# Editing a nanobody against a bacterial cold-shock protein

The starting design was a nanobody with no settled position on its target, a cold-shock protein from Gammaproteobacteria. Proteins of this family typically hold single-stranded nucleic acids against exposed aromatic side chains.

Target sequence: MERLTGKVKWFNDAKGLGFIKREEDSDVFVHYKSIACDGHKTLRKGQAVSFCLSDTDFGLQAIEVQIEKEAQLAASVSH

Starting nanobody: EVQLVESGGGVVQPGGSLRLSCVASRITVSEHDMAWYRQTPGNQRDWLATIGPGGETYYADSVKGRFTVSRDNAKNTVYLQMNSLRPEDTALYYCRDLDDGYWGQGTLVTVSS

Predicted structure:
Amino acid sequence: MERLTGKVKWFNDAKGLGFIKREEDSDVFVHYKSIACDGHKTLRKGQAVSFCLSDTDFGLQAIEVQIEKEAQLAASVSH
Amino acid sequence: EVQLVESGGGVVQPGGSLRLSCVASRITVSEHDMAWYRQTPGNQRDWLATIGPGGETYYADSVKGRFTVSRDNAKNTVYLQMNSLRPEDTALYYCRDLDDGYWGQGTLVTVSS
Repeated sequence: MERLTGKVKWFNDAKGLGFIKREEDSDVFVHYKSIACDGHKTLRKGQAVSFCLSDTDFGLQAIEVQIEKEAQLAASVSH
Repeated sequence: EVQLVESGGGVVQPGGSLRLSCVASRITVSEHDMAWYRQTPGNQRDWLATIGPGGETYYADSVKGRFTVSRDNAKNTVYLQMNSLRPEDTALYYCRDLDDGYWGQGTLVTVSS
């Protein structure tokens, strides 16, 4: 499935929900259960992320959300 | 069963204002993240604004500065004040309970000269 990129617009840690800002399209909802990480499933404002869209008639949600800033930083350090 | 009932839609001229209401039942709006979305034919519903339990508000860039989300806890009602309306704001407007995923039936806003 096509992966999209965006930045976290806001995320409510207590409830595990928030929105991701997209470059060319409307903001998309994200639930903490859709964050693809091993530890605490949380996001912070400004984090670069990649994700897939869950295509429903009643709304878009981000799924398989990955934090790209951490991966980018880790790769940069490795050089 | 949670019910969200939107009202206040109508026909307005460009530059005009409308205030939408979303009356909730079976939930307390001051305990949930409540949001407004809109939808044009053939498109997905676009998020516009959210008001959280602490009164914190968030807006999509396309409406920031023109739309204001608020609530009246005594009436268990969420509002969307829409100012400086443009033809591209023409859409079906929905209230959503983000905590539980429930949607209202929508209220139509038409901005036309």

All structures and outcomes here came from computation, and none was measured in an experiment. Residues are numbered sequentially along each chain, not by an antibody scheme. Each variant was compared with the parent sequence, meaning the best design up to that point.

## 1. T50V+D99V

The T50V+D99V variant was predicted to bind worse than the start. It replaced polar side chains in the binder's CDR2 and CDR3 loops with hydrophobic valines. Neither design could be placed reliably on the target, so no contact explained the result, and both edits were dropped.

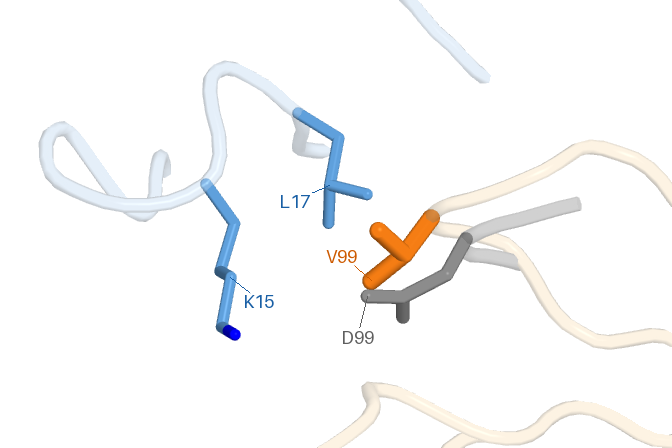
The D99V edit near target Lys15 and Leu17, with the old side chain in gray, the new one in orange and target residues in blue. These views use one predicted model apiece and draw its polar contacts as dashes; a bond that most other predictions lack is treated as absent in the text.

## 2. G52E+D100E

Together, G52E+D100E were computed to be unfavorable. One edit gave CDR2 an acidic side chain where glycine had none, and the other lengthened an acid in CDR3. With the binding position still uncertain, the cause remained open.

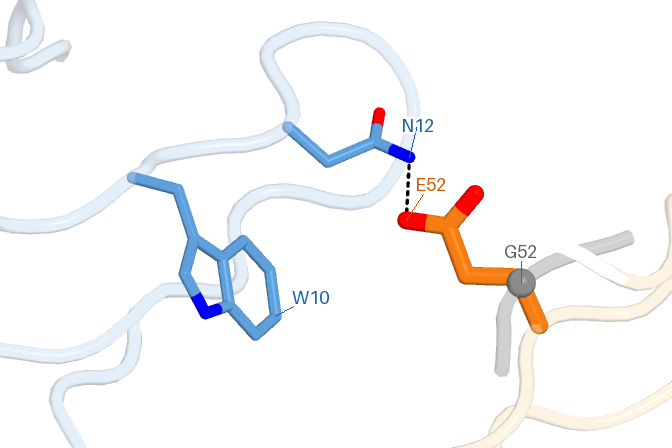
The G52E edit beside target Trp10 and Asn12.

## 3. L98A+D99Q

Predicted binding worsened with L98A+D99Q. These neighboring CDR3 edits cut a leucine down to a methyl side chain and exchanged an acid for a neutral amide. Losing hydrophobic surface may have mattered, but there was no dependable complex to check this against.

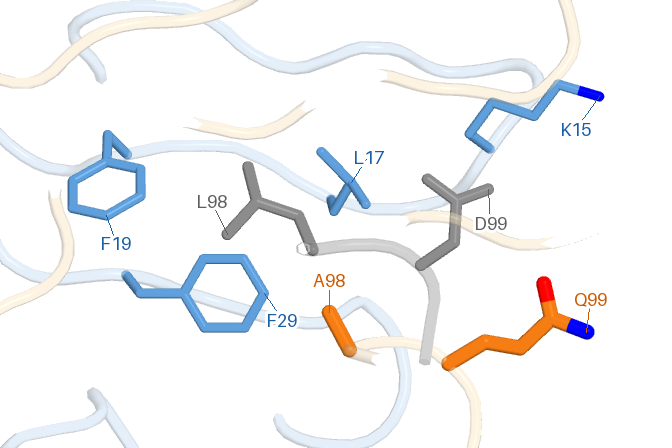
L98A+D99Q with target Lys15, Leu17, Phe19 and Phe29.

## 4. E31Q+L98M

The E31Q+L98M pair was predicted to bind worse. CDR1 lost a negative charge, while CDR3 traded branched leucine for the more flexible methionine. These fairly conservative edits left the nanobody without a defined site.

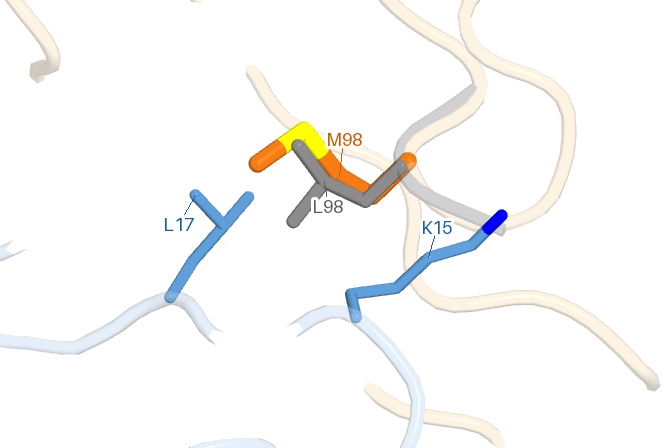
L98M near target Lys15 and Leu17, with the old binder overlaid on the new pose.

## 5. Y58R+R96Y

For Y58R+R96Y, the computed effect was unfavorable. The binder effectively moved an aromatic ring from CDR2 to CDR3 and a positive charge the other way. Neither new side chain could be assigned a trustworthy partner on the target.

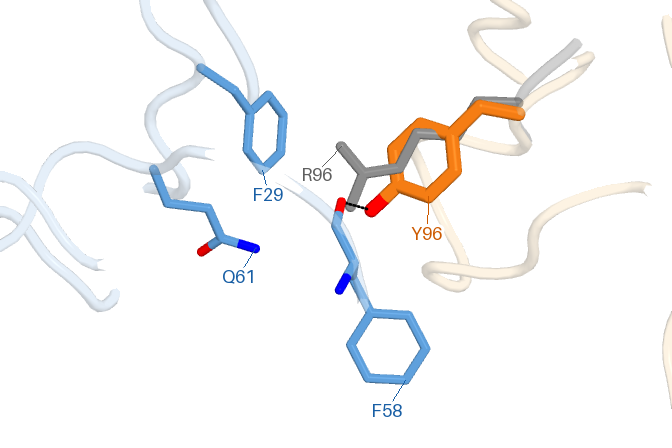
R96Y among target Phe29, Phe58 and Gln61.

## 6. E31A+E56S

With E31A+E56S, the nanobody was predicted to bind worse. Small, neutral residues replaced glutamates in CDR1 and CDR2, but shedding this negative charge did not settle its orientation.

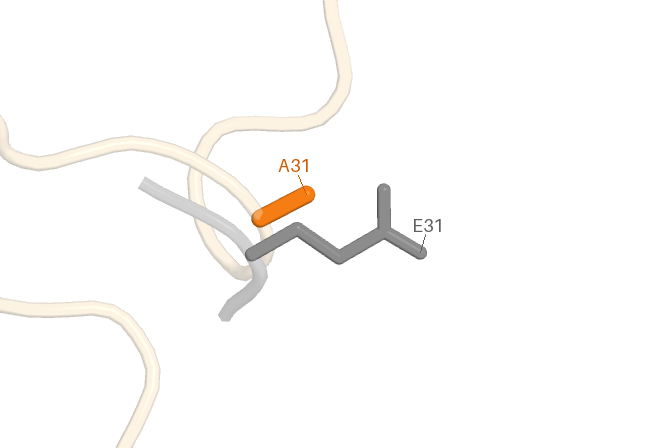
The E31A edit, with no target residue near enough to draw.

## 7. P53E+R96K

The combination P53E+R96K was computed to be unfavorable. It put an acid in place of a rigid CDR2 proline and kept a positive charge in CDR3, though with fewer hydrogen-bond donors. The modelled complex was too uncertain to supply an explanation.

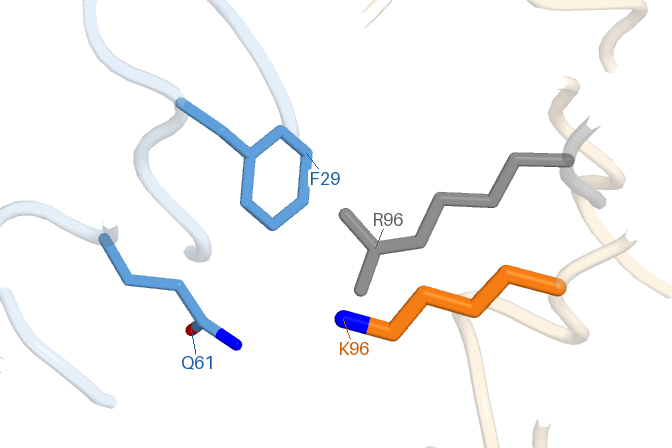
R96K alongside target Phe29 and Gln61.

## 8. E31W+Y58F

The variant carrying E31W+Y58F was predicted to bind worse. CDR1 gained a bulky aromatic side chain and the CDR2 tyrosine lost its hydroxyl, again with no reliable contacts to interpret. The starting design remained the parent sequence.

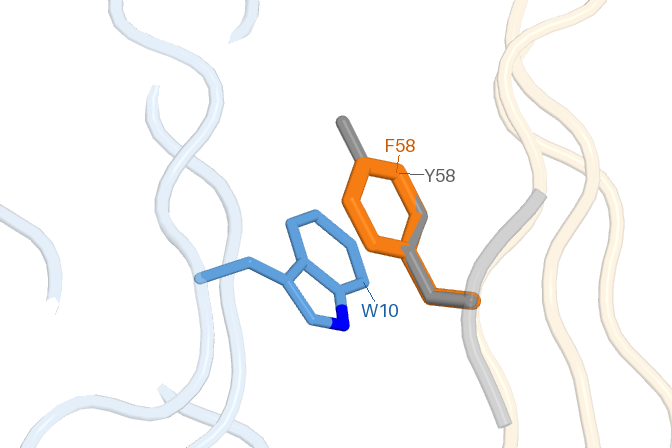
The binder's Y58F edit next to target Trp10.

## 9. D99S+G101P

The D99S+G101P variant was predicted to bind better and became the parent sequence. The nanobody now took up a well-defined position. In CDR3, Pro101 rested against Asp57 and Phe58 of a target loop, while Ser99 only grazed target Leu17 and Phe58.

Proline restricts the backbone and offers a nonpolar ring that can sit against an aromatic face. Serine may have helped by removing a charge beside hydrophobic target residues. Both readings were plausible, but the edits arrived together, so neither could claim the credit alone.

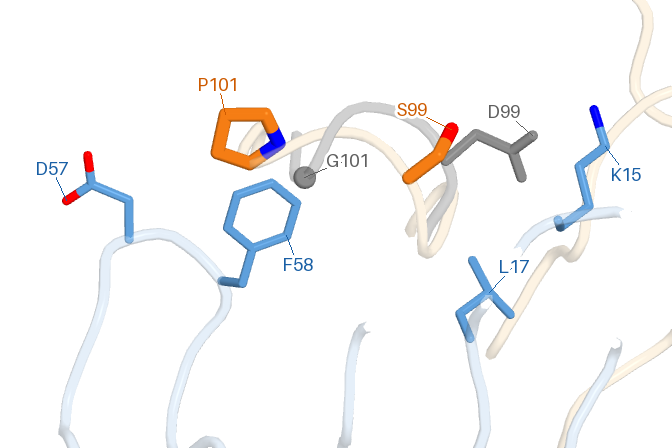
D99S+G101P with target Lys15, Leu17, Asp57 and Phe58.

## 10. L98D+D100M

The computed effect of L98D+D100M was strongly unfavorable. In the parent sequence, binder Leu98 nestled among target Trp10, Leu17, Phe19 and Phe29, whereas binder Asp100 only brushed target Phe58. The variant lost its defined placement altogether.

Position 98 was the likelier cause, since aspartate would have to give up water to enter a hydrophobic patch that suited leucine. A contribution from the methionine could not be excluded.

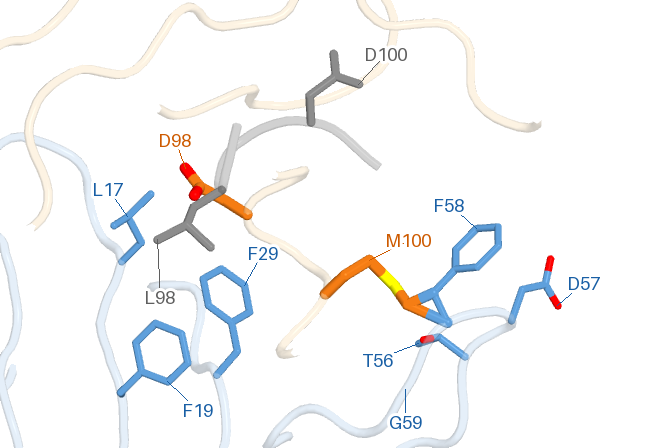
L98D+D100M with target Leu17, Phe19, Phe29 and the stretch from Thr56 to Gly59.

## 11. E31D+R96K

Predicted binding was essentially unchanged by E31D+R96K, and the pair was not kept. Binder residue 31 hydrogen-bonded to target Lys15 through its backbone both before and after, which fit with tolerance of a shorter side chain.

Binder Arg96 had lain against target Phe58 and hydrogen-bonded to its backbone, while Lys96 hardly reached that residue. The lack of a net penalty suggested that the arginine's contacts were dispensable in this setting.

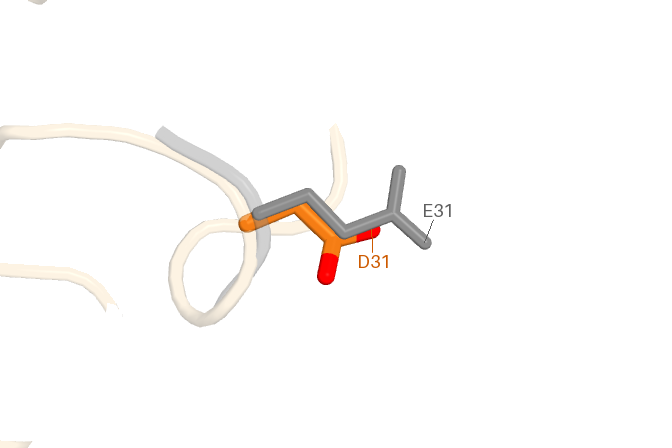
The E31D edit, with no target residue within drawing distance.

## 12. E31Y+D33R

The nanobody with E31Y+D33R was predicted to bind far worse. Binder Asp33 had hydrogen-bonded to target Asn12 and leaned on target Leu17, and binder Glu31 had made its backbone bond to target Lys15. After the edits, no reliable arrangement remained.

A long, positive arginine may not have fit where a short acid sat, although the bulky tyrosine could also have disturbed CDR1.

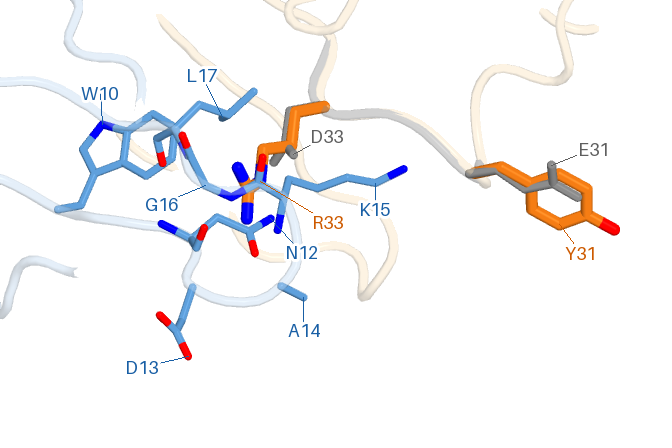
E31Y+D33R overlaid on the parent's pose, with target Trp10 and Asn12 through Leu17.

## 13. R96L+S99Y

Introducing R96L+S99Y was computed to be highly unfavorable. Leucine could not reproduce the hydrogen bond from binder Arg96 to the backbone of target Phe58, and the complex became uncertain.

Because that bond had been lost harmlessly in variant 11, other causes seemed more likely. Tyrosine may have crowded target Leu17 and Phe58, which binder Ser99 had only skimmed, or position 96 may have needed its positive charge.

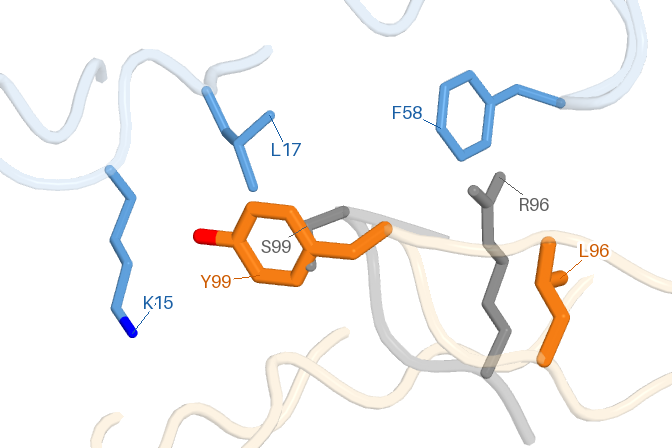
R96L+S99Y near target Lys15, Leu17 and Phe58.

## 14. Y58N+D100E

The Y58N+D100E variant was predicted to bind about as well as the parent sequence, which stayed in place. Binder Asn58 lay against target Trp10 as the tyrosine had, and binder Glu100 kept the same marginal contact with target Phe58. A large ring at binder position 58 therefore appeared optional.

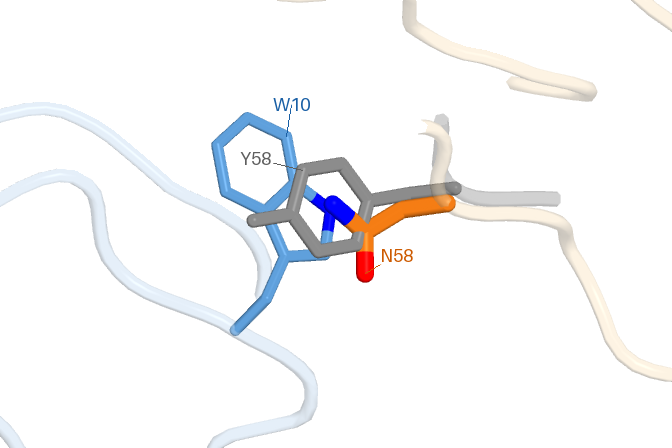
The binder's Y58N edit beside target Trp10.

## 15. Y58H+Y59F

The edits Y58H+Y59F were computed to be favorable, and both were carried forward. Binder His58 still sat against target Trp10, and binder Phe59 retained the backbone hydrogen bond to target Lys9.

These unchanged contacts did not explain the gain. The smaller histidine ring or the loss of a hydroxyl at position 59 might have subtly improved the fit.

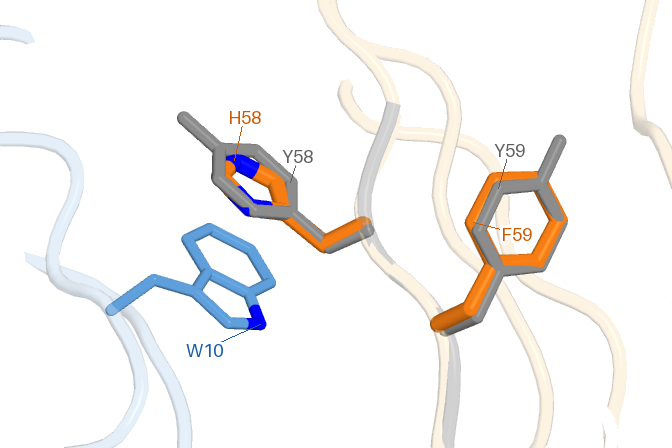
Y58H+Y59F with target Trp10.

## 16. D33N+G52E

With D33N+G52E, the design was predicted to bind better, and both edits were kept. Binder Asn33 stayed against target Leu17 but lost the hydrogen bond to target Asn12. Binder Glu52 now bonded to Asn12 instead and packed against both it and target Trp10, where glycine had made no lasting contact.

The pair effectively moved an acid from CDR1 to CDR2 while adding packing. G52E had also been part of the unfavorable variant 2, so any benefit may have depended on an established binding position or on neutralizing binder Asp33.

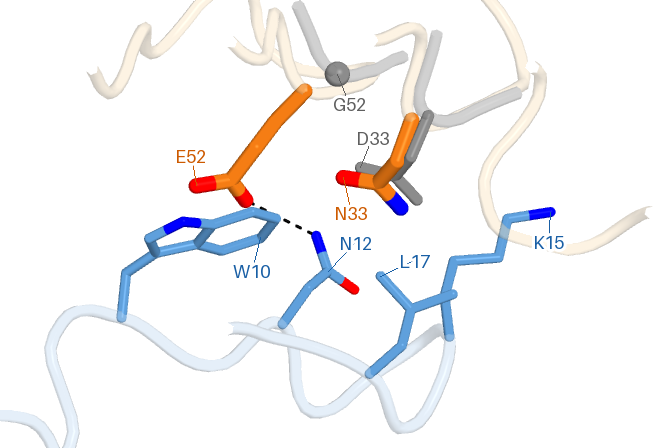
D33N+G52E with target Trp10, Asn12, Lys15 and Leu17.

## What this target wants from a binder

Variant 16 was the best design overall, carrying D33N+G52E+Y58H+Y59F+D99S+G101P. It was predicted to bind far better than the start, with a confidently modelled interface.

Final nanobody: EVQLVESGGGVVQPGGSLRLSCVASRITVSEHNMAWYRQTPGNQRDWLATIEPGGETHFADSVKGRFTVSRDNAKNTVYLQMNSLRPEDTALYYCRDLSDPYWGQGTLVTVSS

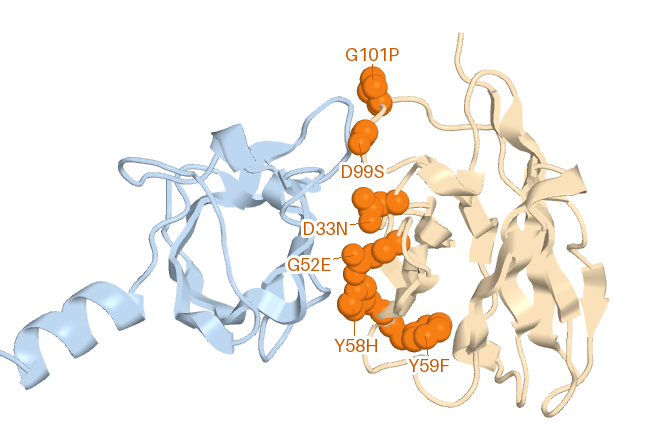
The final complex, with the target in pale blue, the binder in pale orange and side chains that differ from the start as orange spheres.

The predictions favored covering the hydrophobic face of the target's strands. Binder Leu98 met target Trp10, Leu17 and Phe19, while binder Trp47, Thr50, Glu52 and His58 also gathered around that tryptophan. At the target's Asp57 and Phe58 loop, the favored arrangement combined packing from binder Pro101 with binder Arg96 and Trp103, which hydrogen-bonded to the loop's backbone.

Polar contacts surrounded this core. Binder Glu52 bonded to target Asn12, and the backbones of binder Glu31 and Phe59 engaged target Lys15 and Lys9, respectively. In the unedited framework, Gln44 and Asp46 bonded to target Ser26, and Asp61 formed salt bridges with target Lys9 and Lys21.

On the binder, the predictions thus favored leucine at 98, a small neutral residue at 99 with proline at 101, asparagine at 33 with glutamate at 52, and histidine at 58 with phenylalanine at 59. They argued against an acid at 98, bulky replacements at 31 and 33, and leucine at 96 combined with a large ring at 99, although each warning rested on paired edits.